# Fitting a helical minibinder to a Hyalangium thioredoxin

We start with a 91-residue minibinder that lays its third helix against a thioredoxin family protein from Hyalangium. Every structure here is a prediction, and every statement about binding is inferred from those predictions, with nothing measured.

The target: MSGKPQEVNGEALARAVASSPVPVLVDLWAPWCAPCRAATPVVEAVGKAQAGRLLVLKLNTDEHPQAASALGVRGIPTFVVYAQGREVARRSGLMPRAEMERWVMEAQGGSAGMRT

The starting binder: MSKEAKEILKEIKKVLKEIEKYEKKDEGFDFFMFPSRYKHKFKQAADDLLKVDDPEAARLLVKELKKDLKSFKKKFKKIVKEFEKEIKKKR

Predicted starting complex, target first:
Amino acid sequence: MSGKPQEVNGEALARAVASSPVPVLVDLWAPWCAPCRAATPVVEAVGKAQAGRLLVLKLNTDEHPQAASALGVRGIPTFVVYAQGREVARRSGLMPRAEMERWVMEAQGGSAGMRT
Amino acid sequence: MSKEAKEILKEIKKVLKEIEKYEKKDEGFDFFMFPSRYKHKFKQAADDLLKVDDPEAARLLVKELKKDLKSFKKKFKKIVKEFEKEIKKKR
Repeated sequence: MSGKPQEVNGEALARAVASSPVPVLVDLWAPWCAPCRAATPVVEAVGKAQAGRLLVLKLNTDEHPQAASALGVRGIPTFVVYAQGREVARRSGLMPRAEMERWVMEAQGGSAGMRT
Repeated sequence: MSKEAKEILKEIKKVLKEIEKYEKKDEGFDFFMFPSRYKHKFKQAADDLLKVDDPEAARLLVKELKKDLKSFKKKFKKIVKEFEKEIKKKR
């Protein structure tokens, strides 16, 4: 598993979340959204740094509006972390690499007692 | 805020002024409807730049906004040219 972000639709996202043996980071984005495009190299770097330990998916909210609605997306970019089939963290807005790495690690239970 | 981010904010303000200038000349409706829709996008872009604190995040956003501004200016210049041709025809 390369850690490279994979484009998915809502069905593939649901299957990946349900079956992934590792946490899943989802990037909810659209092509017209400049901060979404700015986030792409950040998400790529995070995925690469955690290759084999993190599955990274992208869902284009323009192409998959029903899936975006079902996920409760209110603004983009939105980032969601799933662990063991459950959403464990969600955050909107562009963030730098170090901040996203810390946030993803904390969501995975990198900080003691924060897992549910 | 970086020097580059401040320069992009200036450029966004300039673009917004140019759109409004031509909207007044066209009574705001036919030729410049497409550029007028971009006003919301550029106002949002300015707000995004003002909200981003981190220099790395700001730099990444500036890079993408430069692309958006370049693309828009190309299209806008063409629309202005066609508009000016049409107002000369009506005189």

Along that helix, the binder's Ala57 meets the target's Leu94, while its Leu60, Leu61 and Leu65 cover a nonpolar patch formed by target Ala34, Pro35 and Ala38. The binder's Glu64 and Asp68 form salt bridges with target Arg37, and its loop residue Asp54 rests on target Pro96. Each trial mutates the best design so far, which we call the parent.

## Trial 1: L65T

With L65T, computed binding goes down sharply. The binder's Leu65 lies against target Ala34, but with threonine the binder cannot be placed reliably. Threonine is more polar and less suited to a helix, and either property may be responsible. We keep the parent.

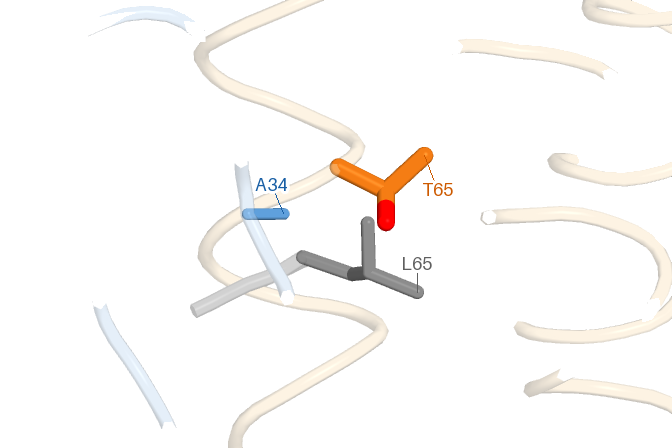
L65T beside target Ala34, with the old side chain gray, the new one orange and the target residue blue. Dashes in these pictures mark polar contacts in a single prediction; the text goes by what most predictions agree on, which may be fewer bonds.

## Trial 2: E18I

E18I makes computed binding go up, giving us a new parent. Neither glutamate nor isoleucine at this site in the binder's first helix keeps in contact with the target, so the contacts do not explain the gain.

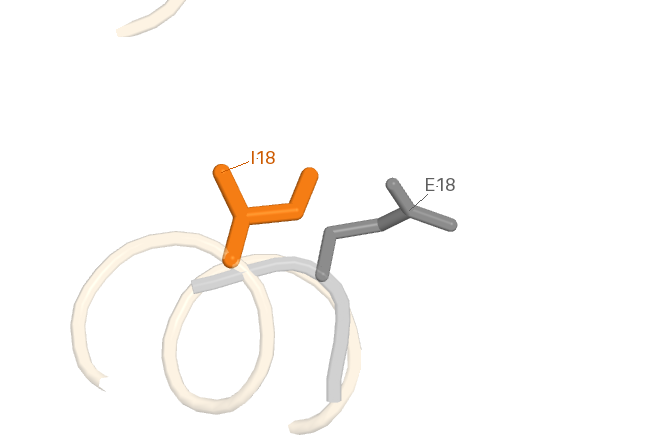
E18I, with no target residue near enough to draw.

## Trial 3: A57G and E64I

Combine A57G with E64I, and computed binding goes far down. In the parent, Ala57 touches target Leu94, while Glu64 lies across target Ala34, Arg37 and Ala38, holding the arginine through a salt bridge and a backbone hydrogen bond. The variant has no dependable pose and is dropped. Isoleucine cannot pair charges and glycine can loosen a helix, so either could be at fault.

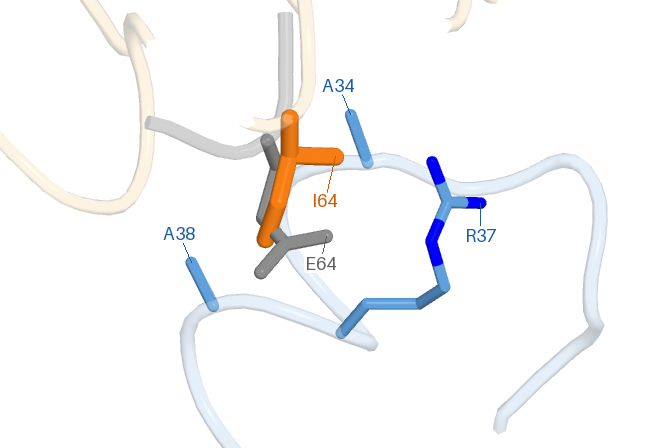
E64I with target Ala34, Arg37 and Ala38.

## Trial 4: K41V and E56K

Next come K41V and E56K, and computed binding goes down steeply. The parent's Lys41, in the second helix, only grazes target Trp32, as its Glu56 does target Pro96 and Arg97. Such light contacts hardly explain why the pose becomes uncertain, though a new lysine might repel that arginine. The parent stays.

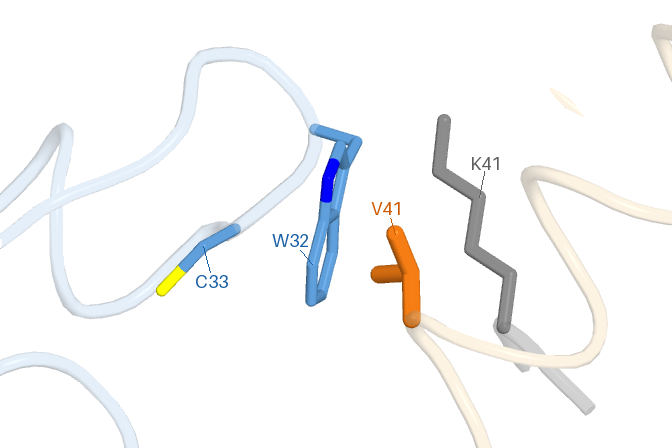
K41V near target Trp32 and Cys33.

## Trial 5: D54N and L61Y

D54N with L61Y sends computed binding a long way down, and neither is kept. The parent sets Asp54 on target Pro96 and Leu61 on target Ala34 and Pro35, whereas the variant finds no clear placement. Tyrosine may be too bulky for that patch, but we cannot separate its effect from asparagine's.

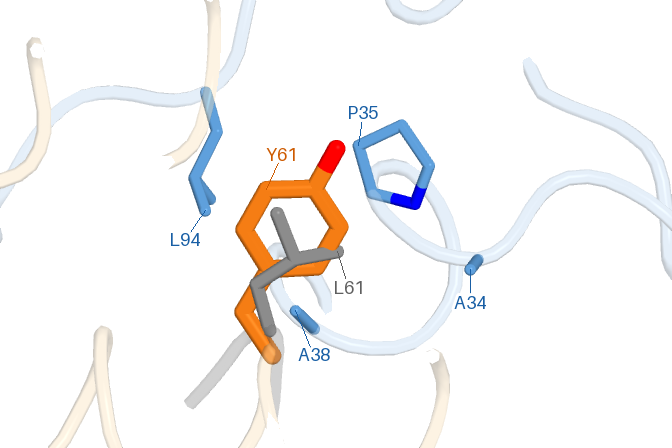
L61Y among target Ala34, Pro35, Ala38 and Leu94.

## Trial 6: K10R and A57V

With K10R and A57V, computed binding goes up, and both carry forward. Binder position 10 has no lasting target contact before or after. At position 57, alanine reaches only target Leu94, while valine also reaches Met95 and Pro96. Broader nonpolar packing is a plausible cause, although valine is not tested alone.

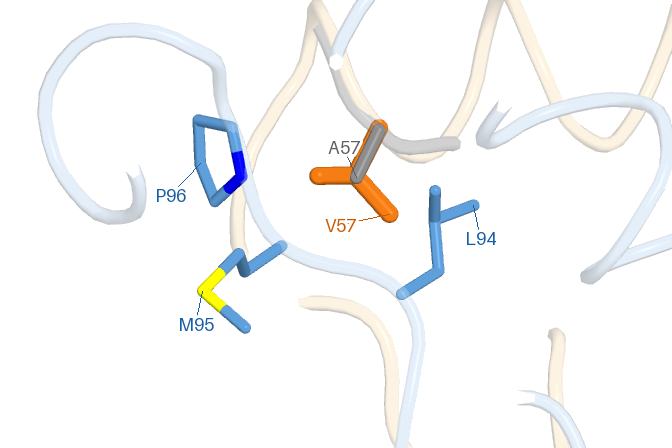
A57V with target Leu94, Met95 and Pro96.

## Trial 7: E56L and L61V

Under E56L and L61V, computed binding goes down heavily, so the parent stands. Its Glu56 skims target Pro96 and Arg97, and its Leu61 covers target Ala34 and Pro35. No trustworthy pose emerges for the variant. Valine may fall short of leucine's reach, though E56L could contribute.

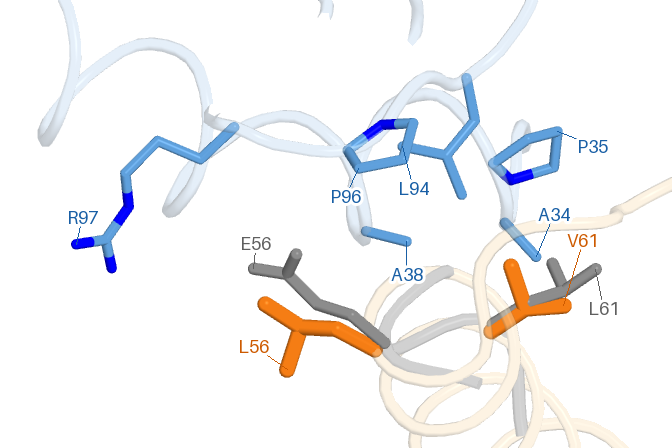
L61V and E56L laid onto the parent's pose, with target Ala34, Pro35, Ala38, Leu94, Pro96 and Arg97.

## Trial 8: D54H and L61M

D54H and L61M together take computed binding far down. The binder's contacts from Asp54 to target Pro96, and from Leu61 to target Ala34 and Pro35, give way to an uncertain pose. Methionine is nonpolar too, so perhaps leucine's branched shape matters, or perhaps histidine disturbs the loop. We discard both.

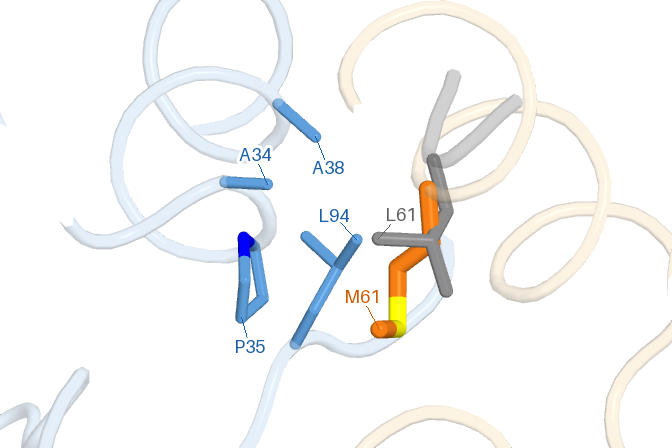
L61M facing target Ala34, Pro35, Ala38 and Leu94.

## Trial 9: E56D and E64W

For E56D plus E64W, computed binding goes down by a wide margin. The parent's Glu56 is peripheral, but its Glu64 pairs with target Arg37. Tryptophan removes that charge and adds a large ring, which may be why the variant cannot be docked with confidence. E56D remains a possible contributor, and neither is retained.

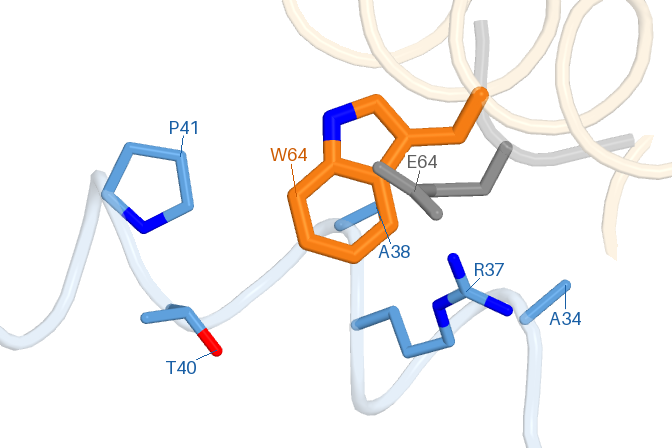
E64W with target Ala34, Arg37, Ala38, Thr40 and Pro41.

## Trial 10: D48V and E84K

Now take D48V and E84K: computed binding goes up substantially, and this becomes the parent. In the binder's second helix, Asp48 only brushes target Pro35, whereas valine sits against its ring. Binder position 84 makes no steady contact either way.

Elsewhere, the binder's His40 and Lys41 settle onto target Trp32 and its Leu61 gains target Ala38, while its Val57 loses target Met95. Better seating of the second helix may explain the gain, though neither mutation is isolated.

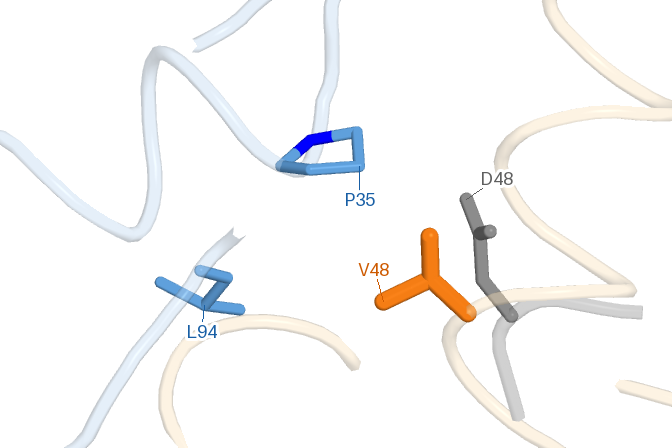
D48V beside target Pro35 and Leu94.

## Trial 11: L61A

L61A alone drives computed binding far down. The parent's Leu61 now spans target Ala34, Pro35, Ala38 and Leu94, and cutting it back to a methyl group leaves no reliable pose. This is our cleanest evidence that its nonpolar bulk anchors the interface. Leucine stays.

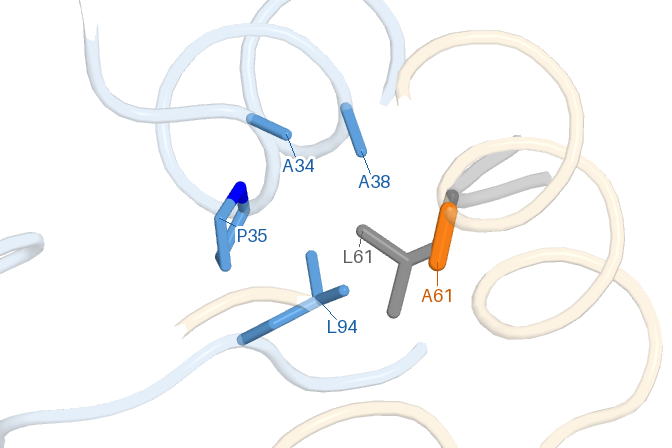
L61A laid onto the parent's pose, with target Ala34, Pro35, Ala38 and Leu94.

## Trial 12: D26G

After D26G, computed binding holds about level. This binder loop position has no persistent target contact with either residue. The binder's Gln44 picks up a contact with target Trp32, without evident benefit, and we keep the parent.

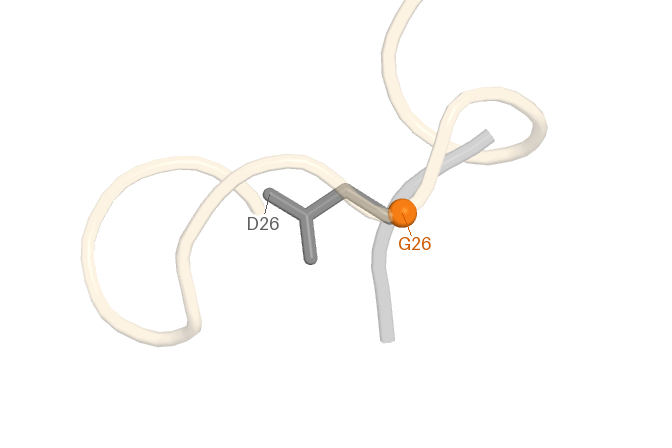
D26G, with no target residue close enough to show.

## Trial 13: R37M, L65F and D68E

R37M, L65F and D68E bring computed binding down sharply. The binder's own Arg37 has no steady partner on the target, but its Leu65 meets target Ala34 and its Asp68 pairs with target Arg37. A bulky ring or a longer acid might upset those contacts, but the variant's pose is too uncertain to tell. None carries forward.

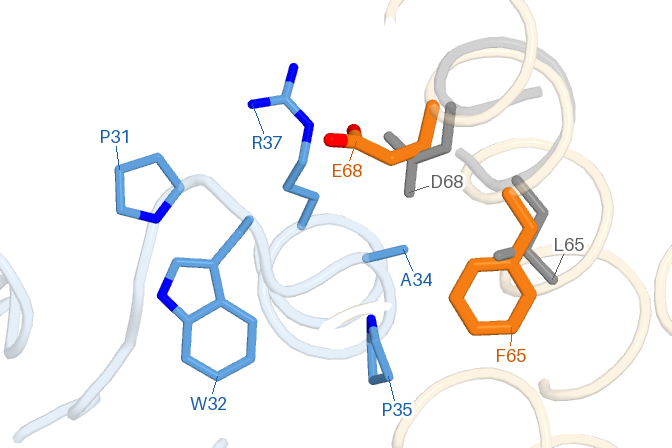
D68E and L65F with target Pro31, Trp32, Ala34, Pro35 and Arg37.

## Trial 14: R37H and L60Y

R37H with L60Y leaves computed binding essentially unchanged. The binder's new His37 reaches target Trp32, and its Tyr60 adds target Val42 to the Ala38 and Pro41 that leucine already covers. Extra contact, then, need not improve the prediction. The parent remains.

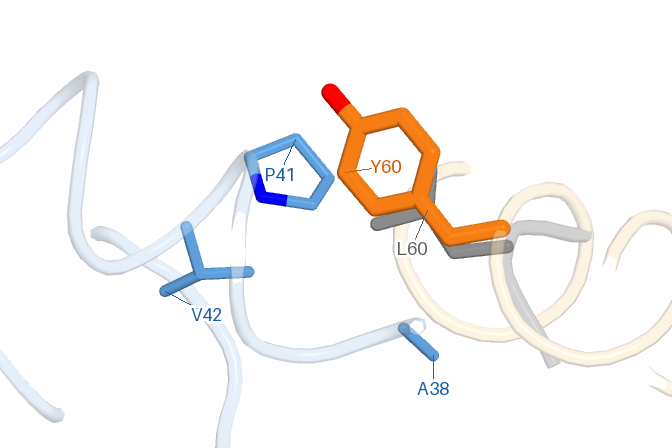
L60Y against target Ala38, Pro41 and Val42.

## Trial 15: Q44H, V48F and L65I

With Q44H, V48F and L65I, computed binding goes up, and all three enter the parent. The binder's His44 preserves glutamine's contact with target Pro35 and its hydrogen bond to the backbone of target Ile76, and also lies against target Trp32. Binder Phe48 extends beyond target Pro35 to Pro77, Gly93 and Leu94, while binder Ile65 retains only a glancing contact with target Ala34. Rings plausibly suit this largely nonpolar surface, but the gain belongs to the set.

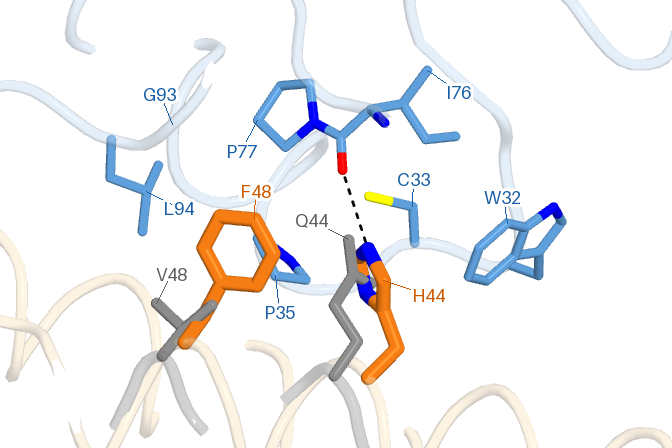
V48F and Q44H with target Trp32, Cys33, Pro35, Ile76, Pro77, Gly93 and Leu94.

## Trial 16: H44R

On making H44R, we see computed binding go far down. Arginine still touches target Trp32, but loses Pro35 and the hydrogen bond to Ile76. The binder's His40 also leaves target Trp32, and its Phe48 leaves target Gly93 and Leu94. Since glutamine and histidine both make that bond, the site seems to suit a neutral donor of moderate length. We keep histidine.

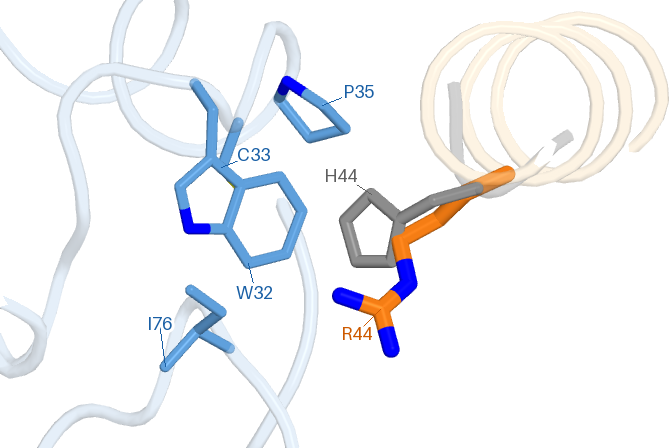
H44R with target Trp32, Cys33, Pro35 and Ile76.

## Trial 17: F48V and D54S

Given F48V and D54S, computed binding scarcely moves, and the parent stands. Valine keeps only target Pro35 from phenylalanine's contacts, while serine rests on target Pro96 as aspartate does. Unless the mutations offset each other, neither the ring nor the loop's charge is essential.

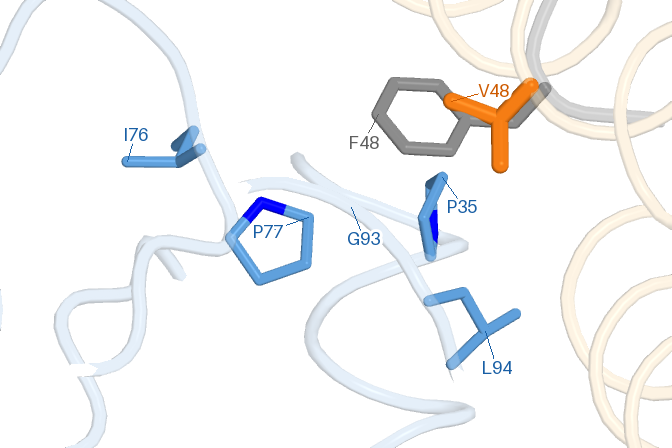
F48V near target Pro35, Ile76, Pro77, Gly93 and Leu94.

## Trial 18: K41Q and F48E

K41Q and F48E keep computed binding roughly steady. Like lysine, the binder's Gln41 contacts target Trp32, and it adds a hydrogen bond to that residue's backbone. Binder Glu48 keeps target Pro35 and trades the ring's wider packing for a hydrogen bond to the backbone of target Leu94. Polar bonds may compensate for lost packing, but the parent stays.

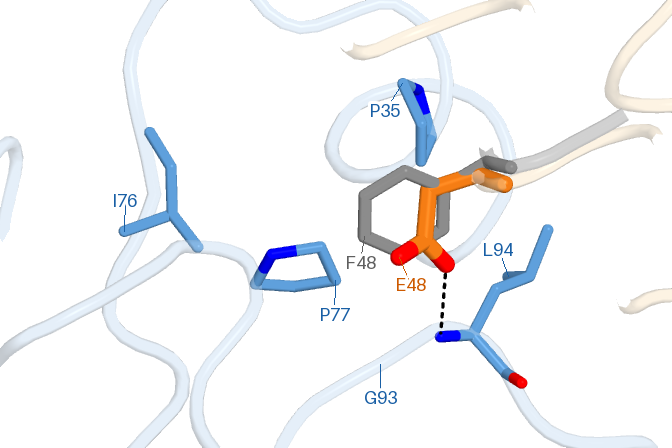
F48E with target Pro35, Ile76, Pro77, Gly93 and Leu94.

## Trial 19: D54N and L61W

When D54N accompanies L61W, computed binding goes down greatly. The parent has Asp54 on target Pro96 and Leu61 on target Ala34, Pro35 and Ala38, while the variant has no convincing placement and is set aside. Tryptophan probably crowds leucine's site, although asparagine cannot be cleared.

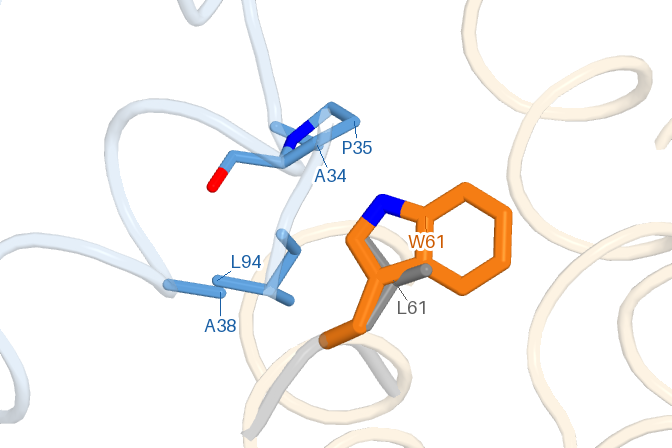
L61W among target Ala34, Pro35, Ala38 and Leu94.

## The design with K10R, E18I, Q44H, D48F, A57V, L65I and E84K

The best design comes from trial 15: MSKEAKEILREIKKVLKIIEKYEKKDEGFDFFMFPSRYKHKFKHAADFLLKVDDPEVARLLVKEIKKDLKSFKKKFKKIVKEFKKEIKKKR

Its computed binding is far above the start's, with a confidently predicted interface that uses both the second and third helices.

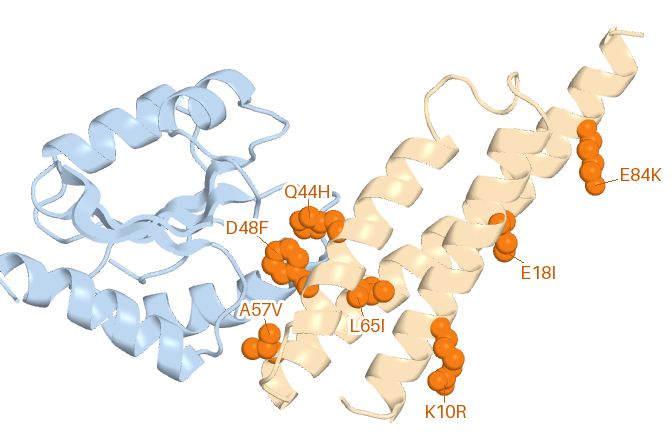
The whole final complex, with the target pale blue, the binder pale orange and side chains that differ from the start as orange spheres.

So what does this target want? On the binder's third helix, the predictions favor medium-sized nonpolar side chains: Leu61 over target Ala34, Pro35 and Ala38, Val57 against target Leu94 and Pro96, and Leu60 against target Ala38 and Pro41. Beside them, they favor keeping the binder's acidic Glu64 and Asp68 paired with target Arg37, although these are only changed alongside other mutations.

On the second helix, they favor a moderate-sized donor such as His44 for the backbone of target Ile76, with binder His40 and Lys41 against target Trp32. Binder position 48 is more forgiving: valine, phenylalanine and glutamate all reach target Pro35 and fare similarly in the combinations tried.

The clearest binder changes to avoid are alanine at 61, threonine at 65 and arginine at 44, each of which sharply lowers predicted binding on its own. Every other replacement of Leu61 also belongs to a variant with far lower computed binding, so the predictions favor leaving that leucine in place and building around it.